Changing a nanobody against an HPt domain-containing protein

Our target was an HPt domain-containing protein from Mortierellaceae, with this sequence: MAVELRDDSDNGSDLSRSGSPSPSSPTPSLSNTTSNDGEGIVDHSTFNQLLDLDMEDDDEFSRTLVHNYFEQAQRAFGDMDAAMSASDLLGLSRLGHFLKGSSAQLGLLKVKASCEKLQYYGQGMDAAGQHSSISNEEAENQIRILLIQMRREYDEAETYLKVLYGEQQLEQ

The starting nanobody, numbered sequentially along its chain, was: EVQLVESGGGLVQAGGSLRLSCAASGSISSKSFMGWYRQAPGKQRVVVASIVDETQVFYSNSVKGRFTISRDNAKNTVYLQMNSLKPEDTAVYYCWLYIIGEPLYWGQGTQVTVSS

All structures and binding outcomes here were estimated computationally, and none has been measured.

1. With Y98L/I100L/Y105F, the predicted association with the target improved greatly, and this mutant became the running best. All three changes lay in the binder's CDR3. Y98 had rested against the target's L50, L65 and Q105, whereas the smaller leucine kept only L65. At position 100, isoleucine had touched the target's F98; in the shifted pose, leucine lay along the target's L65, N68, Y69 and Q72. Binder position 105 made no steady contact either way. Leucine plausibly suited this partly hydrophobic helical surface, but we could not credit any one change.

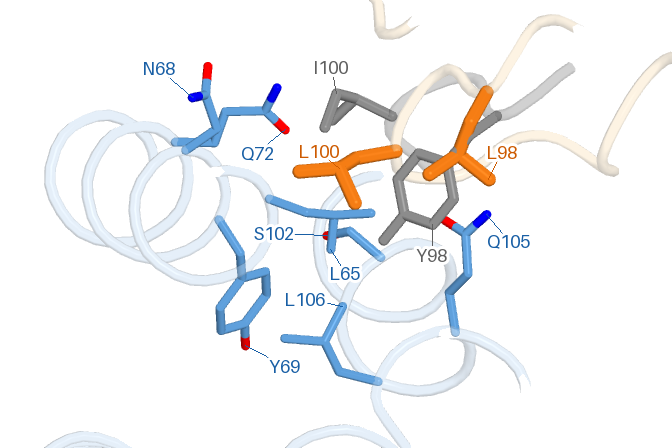
Binder changes I100L and Y98L near target L65, N68, Y69, Q72 and Q105, with old side chains gray, new ones orange and target residues blue. In every panel, a dashed line is a polar contact in that particular model; a bond that most other predictions lack is treated as absent in the text.

2. In silico, F58V lowered affinity sharply. In the running best, this CDR2 phenylalanine lay against the target's M55, E60 and F61. With valine there was no reliable pose, so we had no new contacts to inspect. A short side chain, branched close to the backbone, may have been a poor shape for that patch.

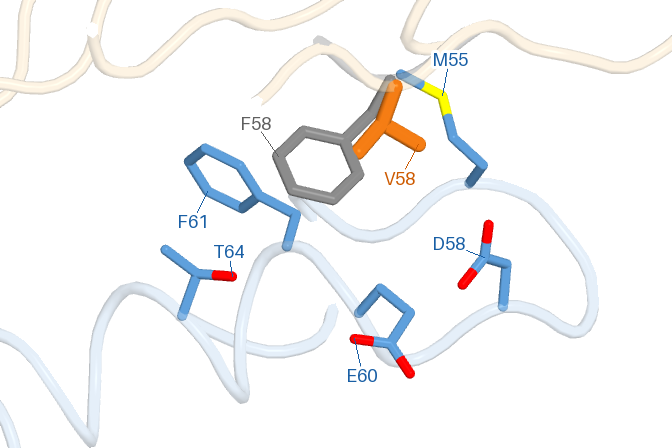
F58V laid onto the earlier pose, near target M55, D58, E60, F61 and T64.

3. Next came F58A, and relative to the running best, predicted binding deteriorated. Alanine only grazed the target's M55 and no longer reached E60 or F61. The pose shifted, and although the binder's L98 picked up target F61, its S50 lost that residue and its F33 lost target T64 and N68. Position 58 seemed to need some reach, yet alanine cost less than valine, so size alone was not the explanation.

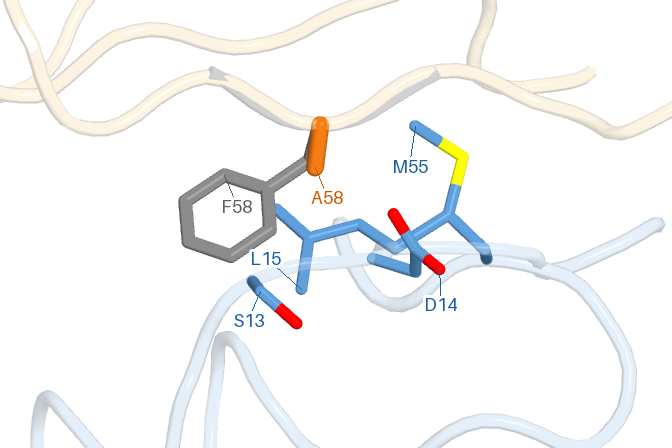
F58A with the old binder laid onto the new pose, near target S13, D14, L15 and M55.

4. Due to G101P, the modelled interaction was reinforced, and we carried this change forward. The CDR3 glycine had made a backbone hydrogen bond to the target's Q105. Proline gave that up and settled against the target's F98, G101 and S102. As the pose adjusted, the binder's L100 left target N68 and gained S102 and Q105, while its E102 lost a backbone bond to Q105 and its N61 formed one to target E56. The ring probably supplied nonpolar surface and stiffened the loop, outweighing the lost bonds.

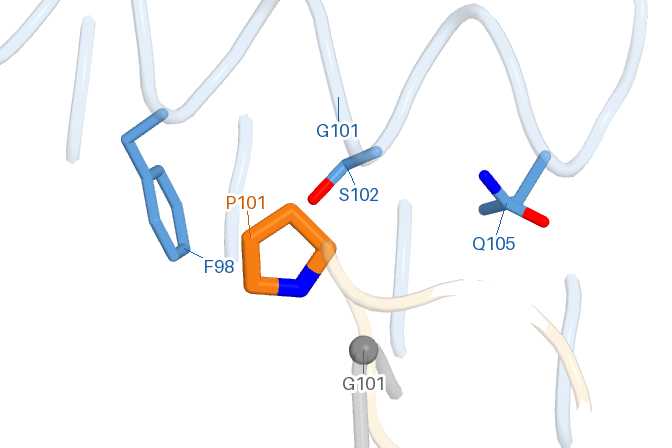
Binder G101P beside target F98, G101, S102 and Q105.

5. With F58W/P103S/L104F, the computed association deteriorated severely. The binder's F58 had covered target M55, E60 and F61, while P103 and L104 in CDR3 had only brushed target Q105. No dependable pose emerged for the mutant. Tryptophan may have been too bulky, or the CDR3 changes may have reshaped the loop; we could not separate these possibilities.

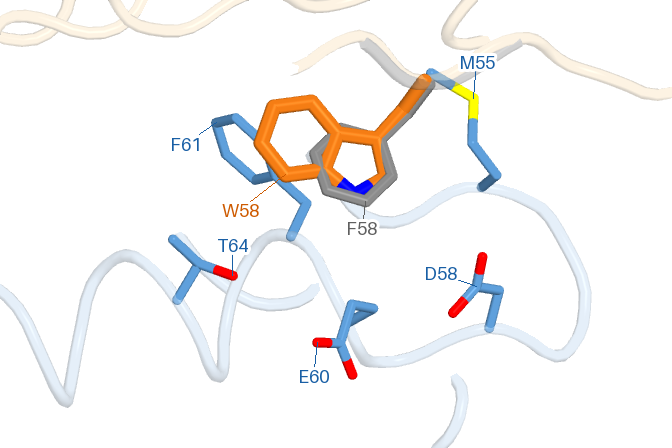
F58W laid onto the earlier pose, near target M55, D58, E60, F61 and T64.

6. In silico, P101N reduced affinity by a large margin. Like proline, asparagine sat against the target's F98, G101 and S102, and it added hydrogen bonds, one to the backbone of S102 and one from its own backbone to Q105. But the pose moved: the binder's L100 lost target Q72 and S102, and its N61 lost the bond to target E56. Proline had now outperformed both glycine and asparagine, which suggested that loop shape mattered more here than hydrogen bonding.

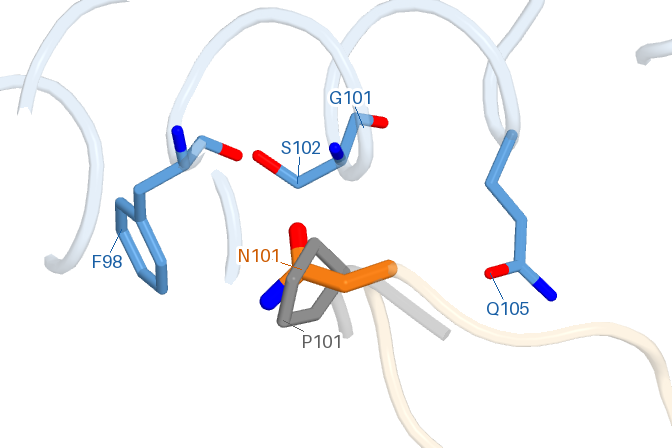
Binder P101N beside target F98, G101, S102 and Q105.

7. For F33A, predicted binding fell below that of the running best. This CDR1 phenylalanine had spanned the target's F61, T64, L65 and N68, along one face of a helix. Alanine retained only F61, and the binder took up a different pose. The broad ring had probably helped to hold the nanobody in register on that helix.

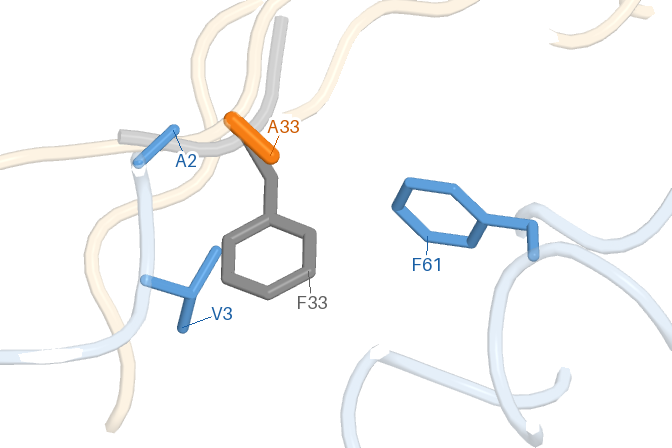
F33A with the old binder laid onto the new pose, near target A2, V3 and F61.

8. Due to Q56K/F58L/P103G, the predicted interaction strengthened, giving us a new running best. In CDR2, Q56 had hydrogen-bonded to the target's T64; lysine instead lay against target E60 and formed a salt bridge with it. L58 kept the target's M55 and E60 but let go of F61, and position 103 still only skimmed target Q105. In the shifted pose, the binder's L98 gained target F61 and its L104 gained L53, while its S50, V52 and N61 each gave up contact. Pairing a positive charge with this acidic stretch was a plausible benefit, though no mutant isolated it.

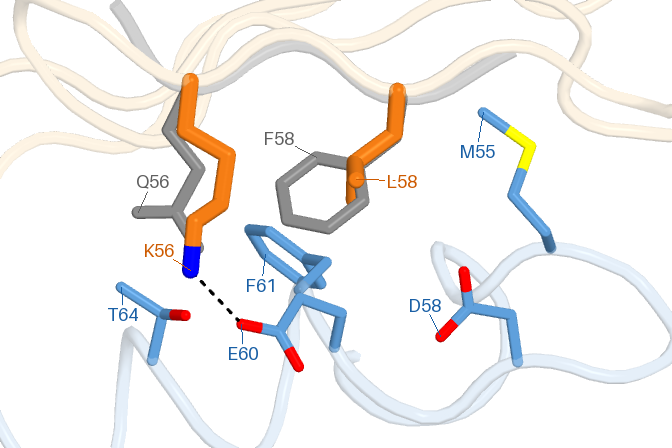
F58L and Q56K near target M55, D58, E60, F61 and T64.

9. With S32D/V57I/G103A, the modelled association weakened greatly. Binder positions 32 in CDR1 and 57 in CDR2 had no steady target contact before or after, and alanine at 103 grazed target Q105 just as glycine had. These contacts did not explain the result. The effect may have been indirect, since the pose shifted and the binder's F33 lost target N68 while its L100 lost Y69.

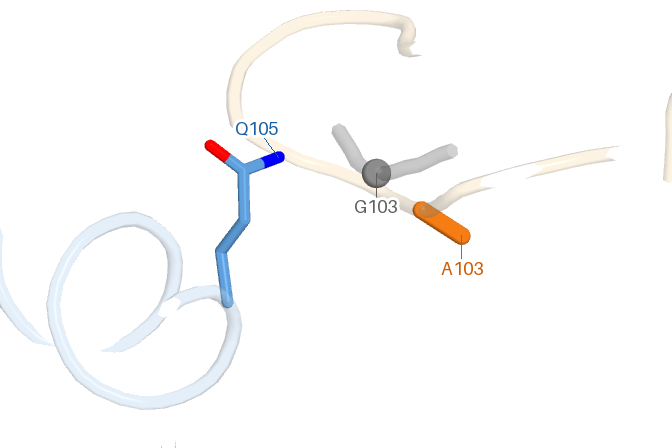
Binder G103A beside target Q105.

10. In silico, F33I/K56Q/L100K cut affinity drastically, leaving no credible pose. It removed the binder's ring on target F61, T64, L65 and N68, and its salt bridge to E60. It also put a charge at position 100, where leucine had nestled among the target's L65, Y69, Q72, S102, Q105 and L106. Burying lysine there would probably be costly, but any of the three changes could have contributed.

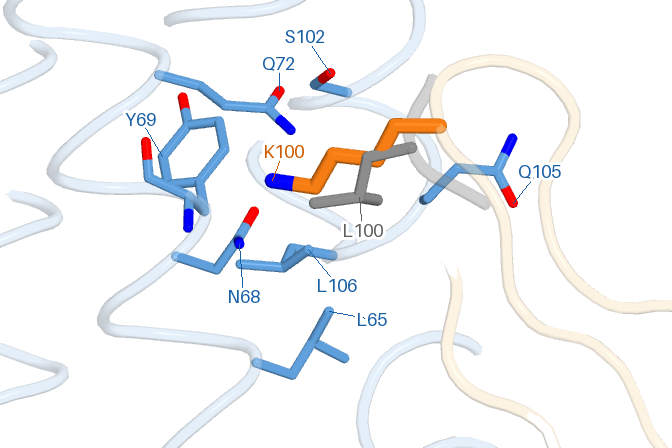
L100K laid onto the earlier pose, near target L65, N68, Y69, Q72, S102, Q105 and L106.

11. We came to L58I/Y59W/L104N, and predicted binding dropped far below the running best. The binder's L58 had lain on target M55 and E60, its Y59 had brushed M55, and its L104 had covered L53. Again we obtained no trustworthy pose. Isoleucine shares valine's early branch, which might suit position 58 poorly, and asparagine is a polar substitute for a leucine facing another leucine. Neither explanation was tested alone.

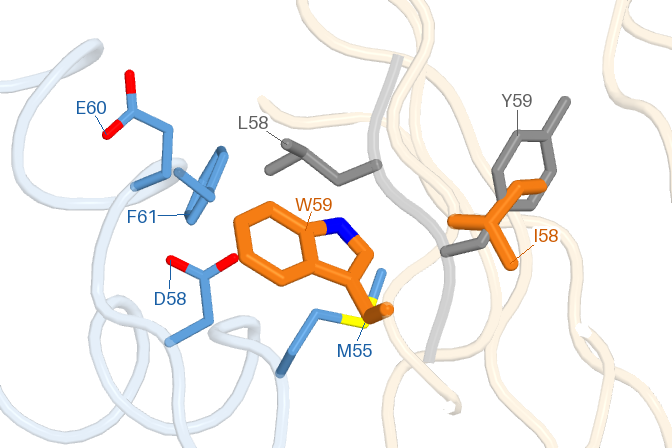
L58I and Y59W laid onto the earlier pose, near target M55, D58, E60 and F61.

12. Due to K31I/S50D/L58F, the computed interaction was badly undermined. In CDR1, isoleucine removed a positive charge near the target's R75 and made no steady contact itself. In CDR2, S50 had only skimmed target L53 and M55, whereas aspartate pressed against M55 and F61. The binder's restored F58 regained target F61, but its L98 lost that residue and its F33 lost T64. Since phenylalanine had served at 58 earlier, a carboxylate against nonpolar side chains was the likelier problem, though that remained an inference.

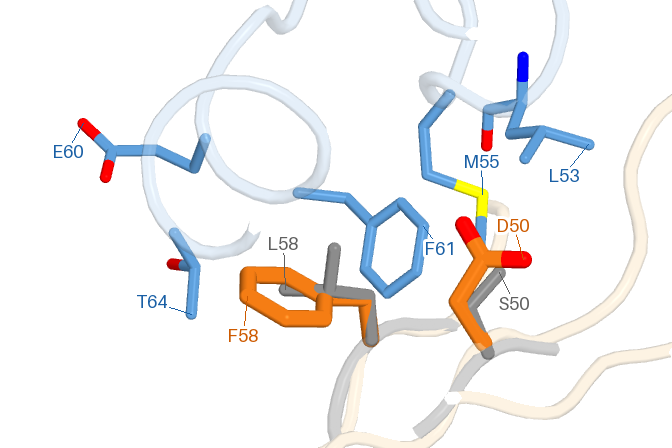
L58F and S50D with the old binder laid onto the new pose, near target L53, M55, E60, F61 and T64.

13. With F33V, the predicted association deteriorated steeply. Valine held the target's F61 but lost T64, L65 and N68. In the shifted pose, the binder's S50 and V52 gained contacts on this helix, while its L98 lost both target F61 and L65. As with alanine, a small nonpolar side chain apparently could not stand in for the ring.

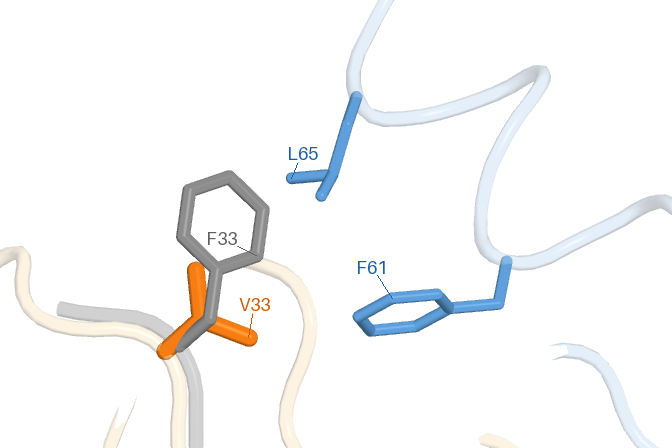
F33V with the old binder laid onto the new pose, near target F61 and L65.

14. In silico, L58K/W96Y/L98R lowered affinity dramatically, and no pose could be assigned with confidence. The binder's L58 had touched target M55 and E60, while in CDR3, W96 had covered target L53 and F61, and L98 had covered F61 and L65. Arginine on that hydrophobic surface seemed a likely liability, but the smaller ring at 96 or the lysine at 58 could have shared the blame.

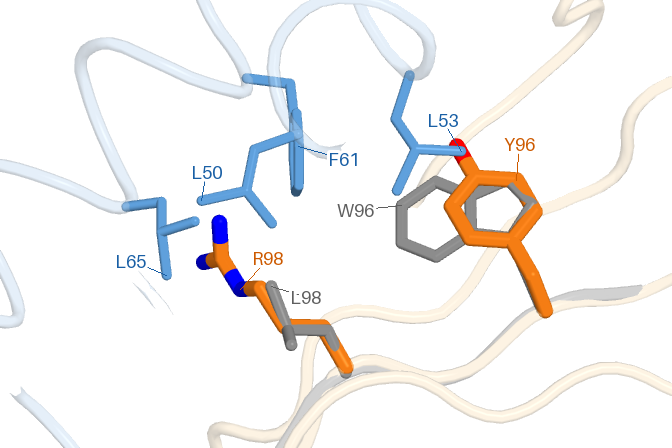
L98R and W96Y laid onto the earlier pose, near target L50, L53, F61 and L65.

15. For F33Y/Y59W/L100H, predicted binding was far weaker than in the running best, and the pose was different. Tyrosine kept the target's F61 and L65, lost T64 and hydrogen-bonded to N68. W59, like Y59, only grazed target M55. Histidine left the target's L65, Y69, Q72 and L106, lying instead against F98 and Q105 with a hydrogen bond to S102. The new polar bonds apparently did not repay the lost packing, although we could not apportion the effect.

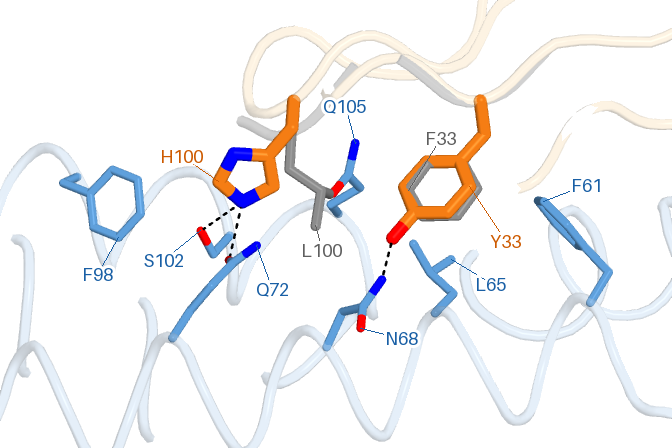
L100H and F33Y with the old binder laid onto the new pose, near target F61, L65, N68, Q72, F98, S102 and Q105.

The best design overall was mutant 8, carrying Q56K/F58L/Y98L/I100L/G101P/P103G/Y105F. It had a confidently modelled interface and was predicted to bind far better than the starting nanobody.

Its sequence was: EVQLVESGGGLVQAGGSLRLSCAASGSISSKSFMGWYRQAPGKQRVVVASIVDETKVLYSNSVKGRFTISRDNAKNTVYLQMNSLKPEDTAVYYCWLLILPEGLFWGQGTQVTVSS

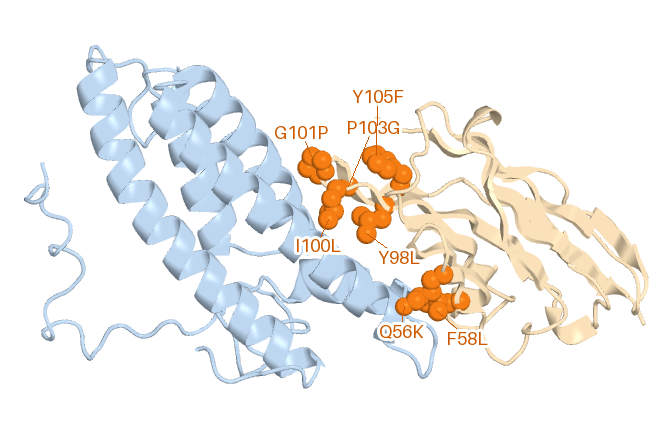
The final complex, with the target pale blue, the binder pale orange and side chains that differ from the start as orange spheres.

So what did this target want? The predictions favored nonpolar cover for its L53, M55, F61 and L65, supplied by the binder's F33, V47, V52, W96, L98 and L104. Phenylalanine at 33 and proline at 101 had the clearest support, from single changes. On less direct evidence, the predictions favored leucine at 100, between the helices bearing target Y69 and Q105, leucine or phenylalanine at 58, and lysine at 56 opposite target E60.

They disfavored small side chains at binder positions 33 and 58, and giving up the proline at 101 for hydrogen bonds. Charges at 50, 98 or 100 also looked worth avoiding, although each appeared only alongside other changes. Throughout, the predictions tended to favor snug nonpolar packing, with the salt bridge at its edge.